# Minibinder mutations against bacterial tRNA-specific adenosine deaminase

The target is bacterial tRNA-specific adenosine deaminase.

Target sequence: MATPKDYGFMQRALELAEIAAERGEVPVGAVVVQNGEIIGEGSNRPIGNCDPSAHAEIVALRRAADHAGNYRLPDATLYVTIEPCTMCFGAMIHARISRLVYGATEPRAGVVESQLQLGQAGFFNHRIAVEGGVMAEEGGDLVRDFFQRKR

Starting binder: NKGIKMVNKMQDIAKAIAMIKIKKIHEMYKNGIITRKEMRDKNRELIAKYIELDDELEAMKEALQ

The two are predicted to dock like this:
């Protein structure tokens, strides 16, 4: 069950998503939290970085790992405004995070509840607790508004 | 320990109250009554007060061990 602290961290991720939108990027934001503190923040940036892997989750994980001095982030929670894709979920497994909290579903590319259910997969050597729907309407609104402006 | 159980109940109540208020603020945003910025500001204040209370209750439990 999501807690008030989860909403606070998701609210920060939503602010980072707005920053992505201001830069012409699809508005996705992410934060990594360990011991109650944000240790990495990310905005979606594949266009600006010329990097197909520069999703908000990947940027946040890289910054968190650098901050911690370790690519493994035990007991960390990743918050992301939109359901993660295969690449980002795999990165979370490699980072050994304990919990994933996401907002809106991503029907085309989401792999937690939409296209696949990777949080329940038995073949990973690590398990991530997953929870969606936290500030989902706000996250979905940002993405819909972004694409409406471009169309 | 009865003291620890009482503080756990207080933490549960504080969490429930905070979540009710967050839900009400979310409904105001969803229904167009407040802007996203206004919702953000209201949530920030509410969550900060909840965190302060929860930290005090957690310290109480540690003192009761």
């Amino acid at each position: 069950m999501a807690t008030p602290k989860d909403y606070g961290f998701m609210q920060r991720a939503l602010e980072l998503a707005e920053i992505a939108a201001e830069r012409g990027e699809v508005p996705v934001g992410a934060v990594v939290v360990q011991n109650g503190e944000i240790i990495g923040e990310g905005s979606n940036r594949p266009i600006g970085n010329c990097d197909p892997s520069a999703h908000a989750e990947i940027v946040a994980l890289r910054r968190a790992a650098d901050h911690a001095g370790n690519y493994r982030l035990p007991d960390a929670t990743l918050y992301v405004t939109i359901e993660p894709c295969t690449m980002c979920f795999g990165a979370m497994i490699h980072a050994r995070i304990s919990r994933l909290v996401y907002g809106a579903t991503e029907p085309r590319a989401g792999v937690v509840e939409s296209q696949l259910q990777l949080g329940q997969a038995g073949f990973f050597n690590h398990r991530i607790a997953v929870e969606g729907g936290v500030m989902a309407e706000e996250g979905g609104d940002l993405v819909r508004d972004f694409f409406q402006r471009k169309r | 320990n009865k003291g620890i159980k009482m503080v756990n109940k207080m933490q549960d109540i504080a969490k429930a109250i905070a979540m009710i208020k967050i839900k009400k603020i979310h409904e105001m945003y969803k229904n167009g009554i407040i802007t996203r910025k206004e919702m953000r500001d209201k949530n920030r204040e509410l969550i900060a007060k909840y965190i302060e209370l929860d930290d005090e209750l957690e310290a109480m439990k540690e003192a009761l061990q």

All structures and outcomes here are computed predictions, with nothing measured in a lab.

## Contacts along both binder helices

The first mutant changes the binder's M to W at position 39, Y to Q at 50 and D to Q at 55. M39 packs against target M135 and E138, Y50 against target P4, and D55 grazes target K5. The predicted effect is strongly negative, with no reliable pose. Crowding at 39 or losing the ring at 50 could be responsible.

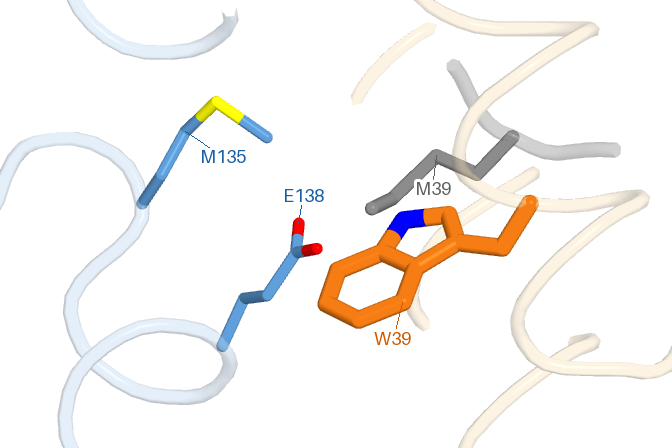
M to W at 39 near target M135 and E138, with the old side chain gray, the new one orange and target residues blue. Here and below, any dashes link polar atoms that lie close in one sampled model; the text follows the consensus of the predictions, so the two can differ.

Next come Y to F at 29, K to N at 30 and R to S at 40. The originals bond to target D141, E137 and Q11/E18, respectively. This mutant ranks far worse than the reference, still the starting binder. N30 and S40 make hydrogen bonds, but two salt bridges and the hydroxyl's bond to D141 vanish, plausibly a combined cost.

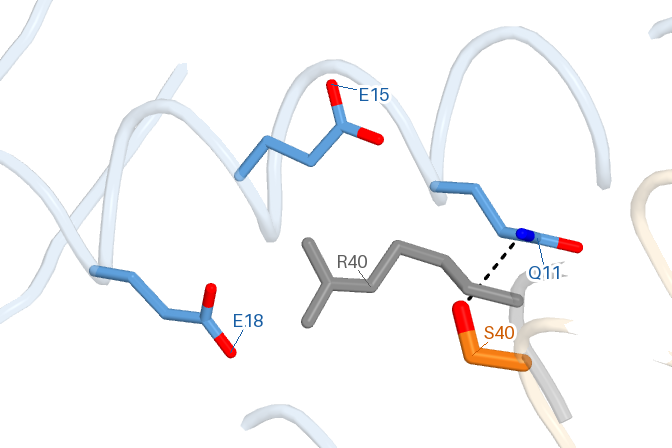
R to S at 40, with target Q11, E15 and E18.

R to V at 36 and R to H at 40 replace side chains touching target L142 and Q11/E15/E18, respectively. Predicted binding is essentially unchanged. V36 only brushes target E18, while H40 hydrogen-bonds to Q11, so the salt bridge from 40 seems dispensable here. The reference stays.

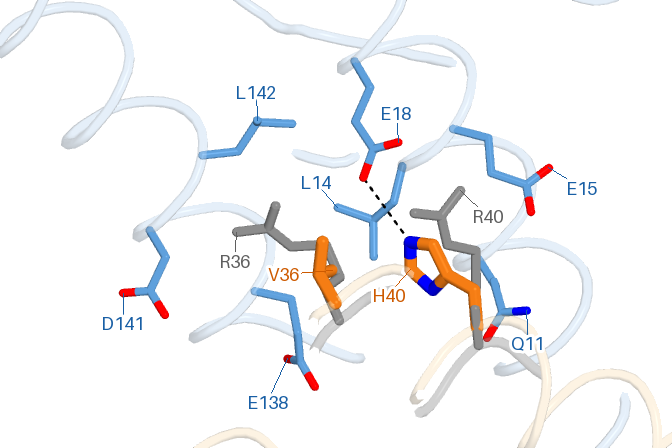
R to V at 36 and R to H at 40, with target Q11, E15, E18 and L142.

Another mutant has I to V at 22, R to V at 44 and D to P at 54. I22 rests on target P4 and Y7, while R44 and D54 pair with target E15 and K5. It is predicted to weaken binding sharply, and no trustworthy pose emerges. Proline may disrupt helix 2, compounding the removed contacts.

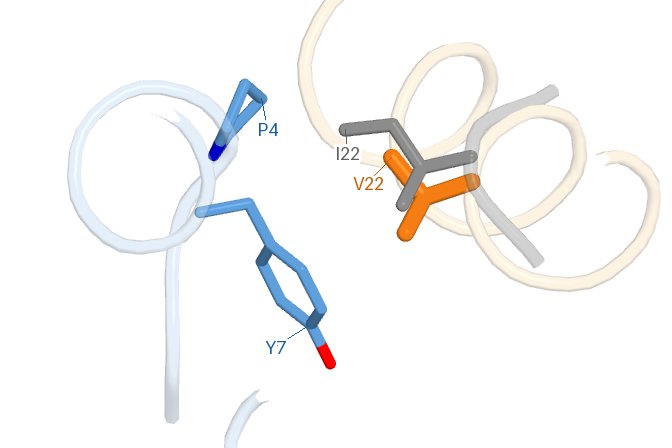
I to V at 22, overlaid on the reference pose, with target P4 and Y7.

## Target Y7 and the helix carrying E137

K to F at 15 and K to I at 30 replace lysines that pack on target P4 and pair with target E137, respectively. Predicted binding is greatly improved, making this the reference. The pose shifts: F15 packs on target Y7, I30 hardly touches anything, and binder H26 and Y29 gain hydrogen bonds to target D141 and D145. Aromatic packing may drive the shift, though neither mutation is tested alone.

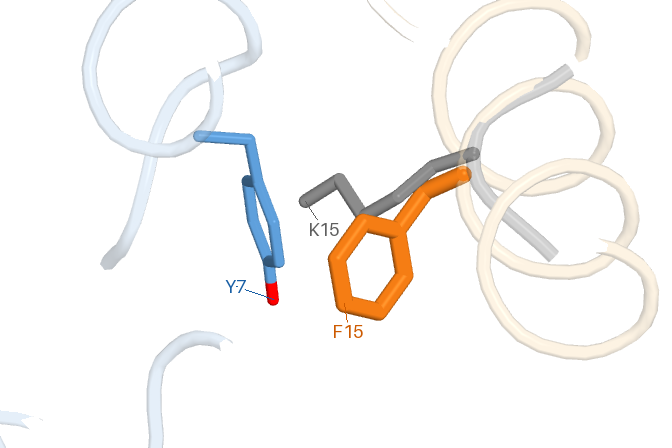
K to F at 15 beside target Y7, with the old binder overlaid on the new pose.

Then come N to R at 43, which touches target M135, and E to A at 45, which has no stable contact. The mutant ranks worse. R43 bonds to target Q11, but binder I22, H26 and Y29 each lose a contact, suggesting that the long arginine displaces helix 1.

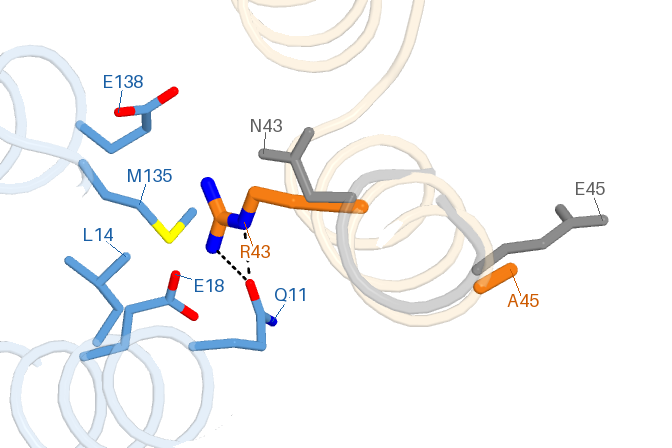
N to R at 43 and E to A at 45, with target Q11, M135 and E138.

One mutant combines H to N at 26, N to H at 43, R to N at 44 and D to F at 54. The originals contact target E137/E138/D141, M135, E15 and P4, respectively. The predicted effect is severely negative. All four still touch the target, but the bonds to D141 and E15 go. The contacts don't single out a cause.

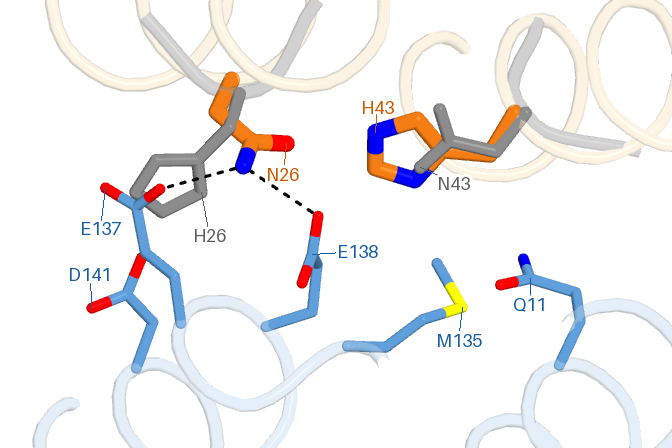
H to N at 26 and N to H at 43, with target M135, E137, E138 and D141.

F to Y at 15 alters the ring on target Y7, and H to R at 26 replaces hydrogen bonds to target E137 and D141. It ranks about level with the reference, which stays. Y15 adds a hydrogen bond to Y7 and R26 bridges both acids, but nearby target R144 may offset the gain by repulsion.

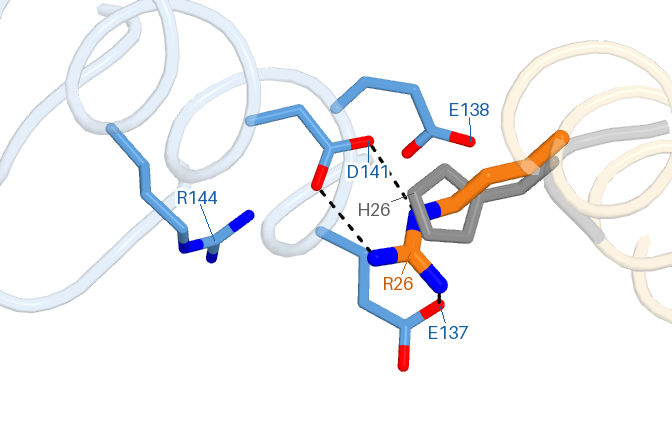
H to R at 26, with target E137, E138, D141 and R144.

Next are I to R at 30, N to H at 43 and Y to W at 50, where the reference grazes target D141 and packs on target M135 and P4, respectively. This is predicted to boost binding and becomes the reference. R30 pairs with D141 despite nearby target R144, H43 covers M135 and E138, and W50 spans P4 and Y7. Charge matching and broader packing probably both contribute.

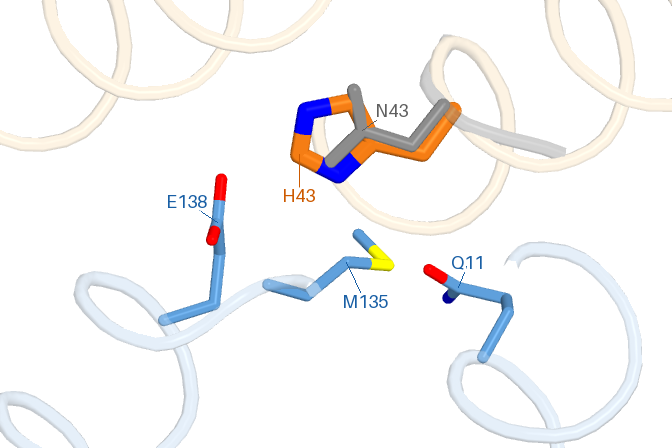
N to H at 43, with target Q11, M135 and E138.

## Target E15, E18 and the neighboring acids

R to Y at 36 replaces a side chain that now packs on target E18 and L142 and pairs with D145. It comes with D to L at 54, which touches target P4. Predicted binding is greatly reduced. Y36 bonds to the target E138 backbone and L54 still touches P4, but the salt bridge goes, and binder F15 leaves target Y7. Either loss could matter.

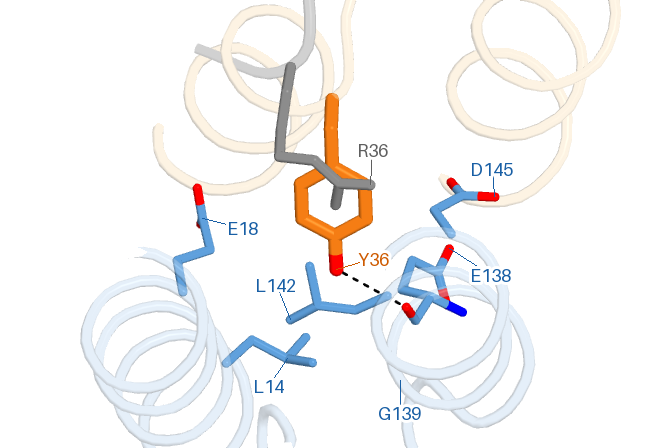
R to Y at 36, with target E18, E138, L142 and D145.

The next mutant has I to W at 22, R to F at 36, R to Y at 44 and I to E at 51. The originals touch target Y7, E18/L142/D145, E15 and P4/K5, respectively. It ranks much worse. The new rings find contacts, including W22 on target M135, yet salt bridges to E15, E18 and D145 disappear. Extra packing apparently cannot replace them.

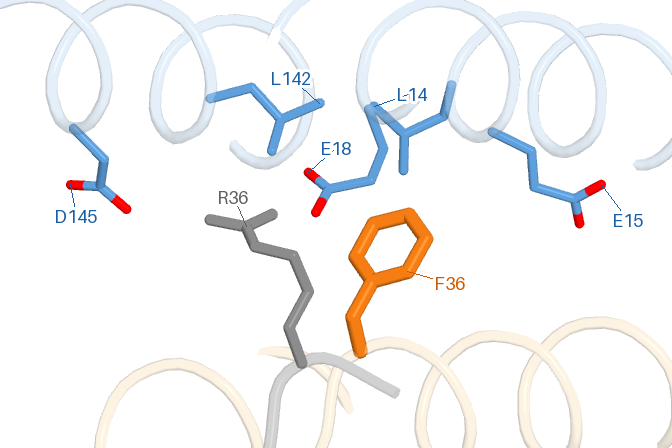
R to F at 36, with target L14, E15, E18, L142 and D145.

H to N at 26, R to H at 30 and R to Y at 44 replace two partners of target D141 and one of target E15. The predicted effect is neutral, so the reference stands. N26 hydrogen-bonds to target E137 and E138, H30 to D141, and Y44 merely brushes target Q11. The E15 salt bridge thus looks optional.

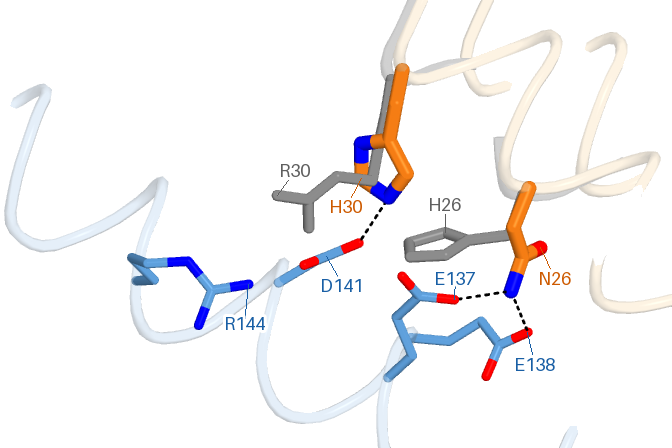
H to N at 26 and R to H at 30, with target E137, E138, D141 and R144.

## Target P4, Y7 and D145

F to Y at 15, Y to D at 29, R to L at 44 and D to G at 54 alter contacts with target Y7, D145, E15 and P4, respectively. The mutant is predicted to diminish binding greatly. Y15 bonds to Y7 and L44 touches target Q11, but D29 and G54 have no stable partners. Likely liabilities are an acid facing acids and a helix-loosening glycine.

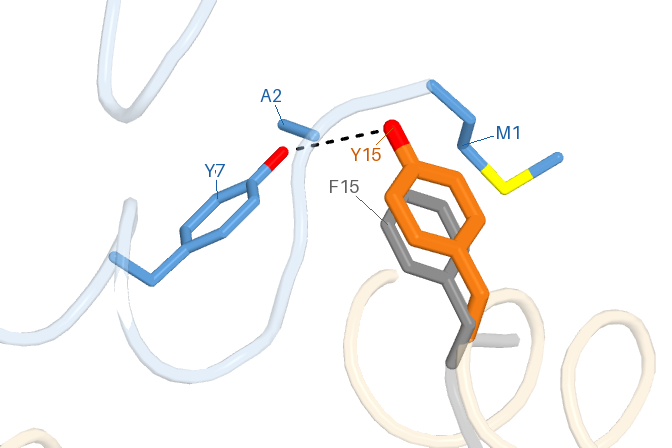
F to Y at 15, with target M1, A2 and Y7.

Now take F to G at 15, I to V at 47 and D to A at 55. F15 and I47 pack on target Y7, I47 also on M135, and D55 pairs with target K5. Predicted binding is sharply reduced, without a dependable pose. Smaller side chains presumably leave Y7 poorly covered.

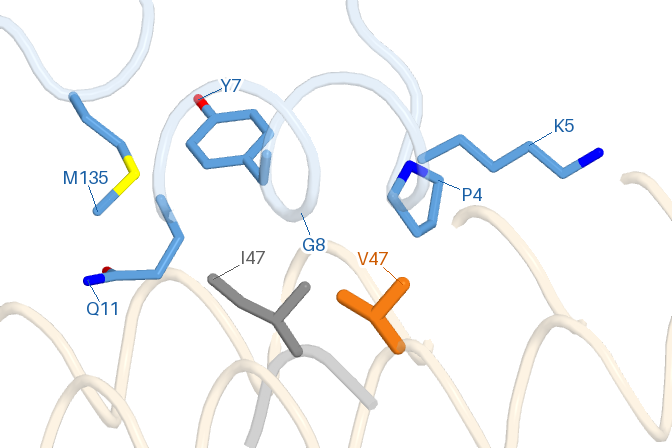
I to V at 47, with target P4, Y7, Q11 and M135.

Y to I at 29, R to K at 40 and I to R at 47 replace contacts with target D145, E15/E18 and Y7/M135, respectively. This ranks far worse. The pose is uncertain, perhaps because a charge enters a hydrophobic patch while 29 loses its hydrogen bond.

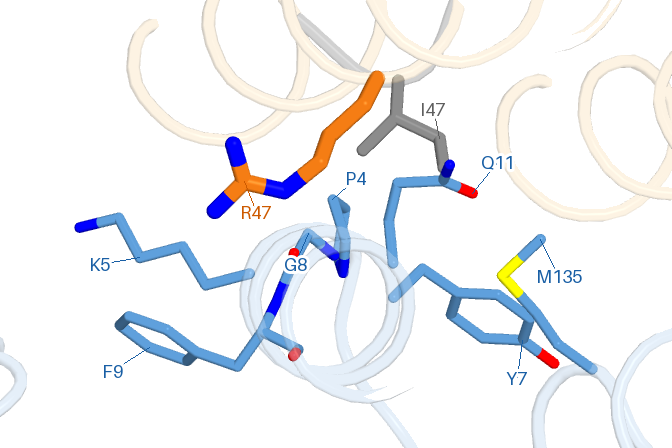
I to R at 47, overlaid on the reference pose, with target Y7 and M135.

Y to S at 29, I to M at 47 and I to K at 51 change the partners of target D145, Y7/M135 and P4/K5, respectively. The predicted effect is heavily negative, and no convincing pose appears. Serine may be too short for D145, methionine may fit poorly, and lysine may repel K5.

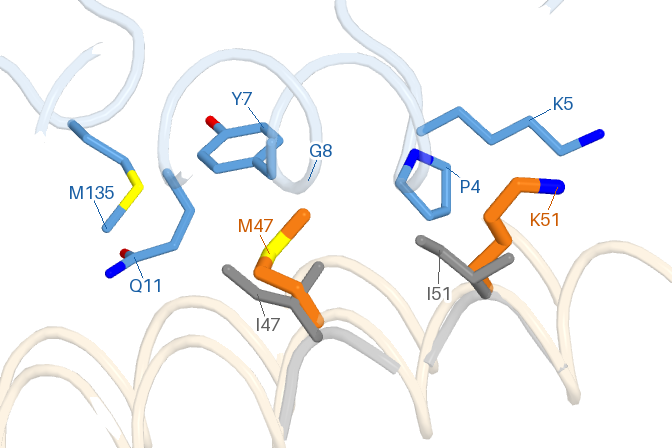
I to M at 47 and I to K at 51, overlaid on the reference pose, with target P4, K5, Y7 and M135.

Next come M to Q at 19, H to R at 26, Y to R at 29 and T to N at 35. The first three touch target Y7, E137/E138/D141 and D145, respectively, while T35 sits in the loop without a stable partner. This is predicted to strengthen binding and becomes the reference. Q19 hydrogen-bonds to Y7, R26 pairs with E138, R29 with D141 and D145, and binder R30 gains E137. Charge complementarity is a likely reason, though no mutation is isolated.

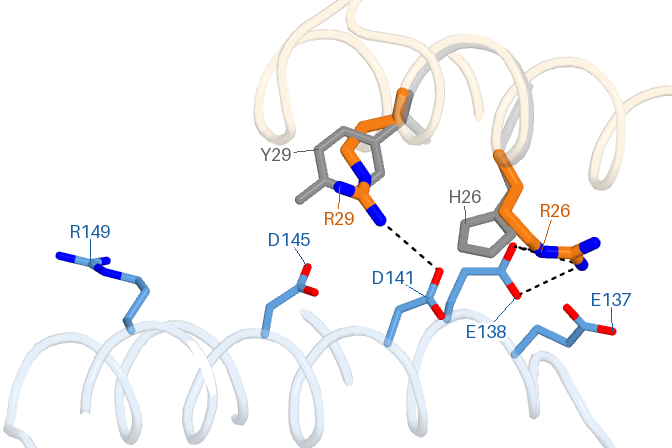
H to R at 26 and Y to R at 29, with target E137, E138, D141 and D145.

Q to F at 19 and I to N at 22 replace two side chains resting on target Y7. The mutant ranks much worse. F19 finds no stable contact, N22 bonds to target E138, and binder R29 loses target D141. Uncovering Y7 probably outweighs the new bond.

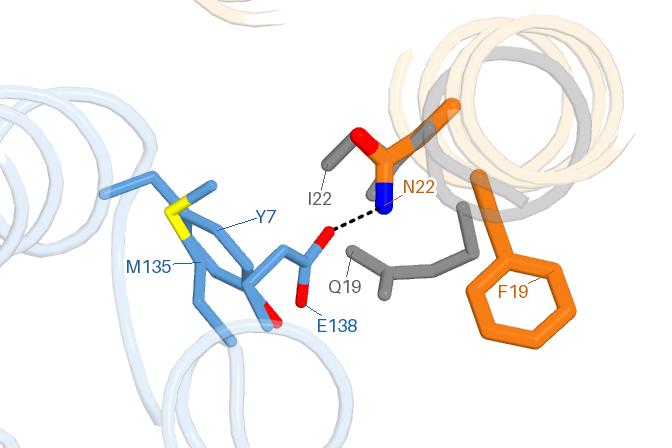
Q to F at 19 and I to N at 22, with target Y7, M135 and E138.

## The whole interface

The best design carries F15, Q19, R26, R29, R30, N35, H43 and W50, and ranks far better than the start.

Final binder: NKGIKMVNKMQDIAFAIAQIKIKKIREMRRNGIINRKEMRDKHRELIAKWIELDDELEAMKEALQ

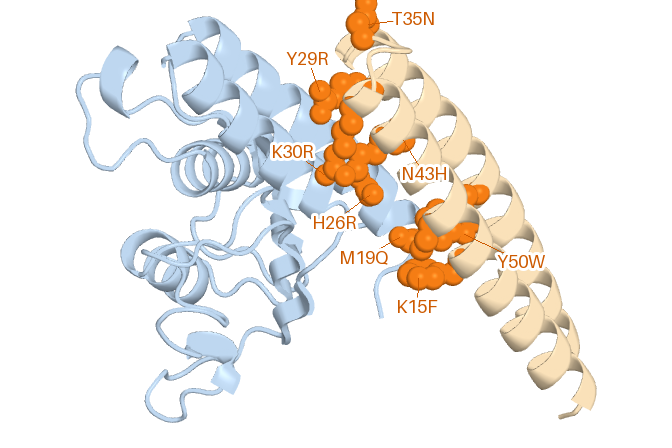
The final complex, with the target pale blue, the binder pale orange and side chains that differ from the start as orange spheres.

The predictions favor snug packing around target P4, Y7 and M135. On the binder, that means aromatics at 15 and 50, isoleucines at 22, 47 and 51, a hydrogen-bonding glutamine at 19 and histidine at 43. They also favor arginines at 26, 29, 30 and 36 facing target E137, E138, D141 and D145. Binder D55 pairs with target K5, while the salt bridges from 40 and 44 appear more negotiable.

The predictions argue against shrinking or charging the side chains around target Y7, placing an acid at binder 29, or putting an aromatic at 36. Every mutant that replaces binder I22, I47 or D54 ranks far worse, so those are best retained, although each was changed only alongside other mutations.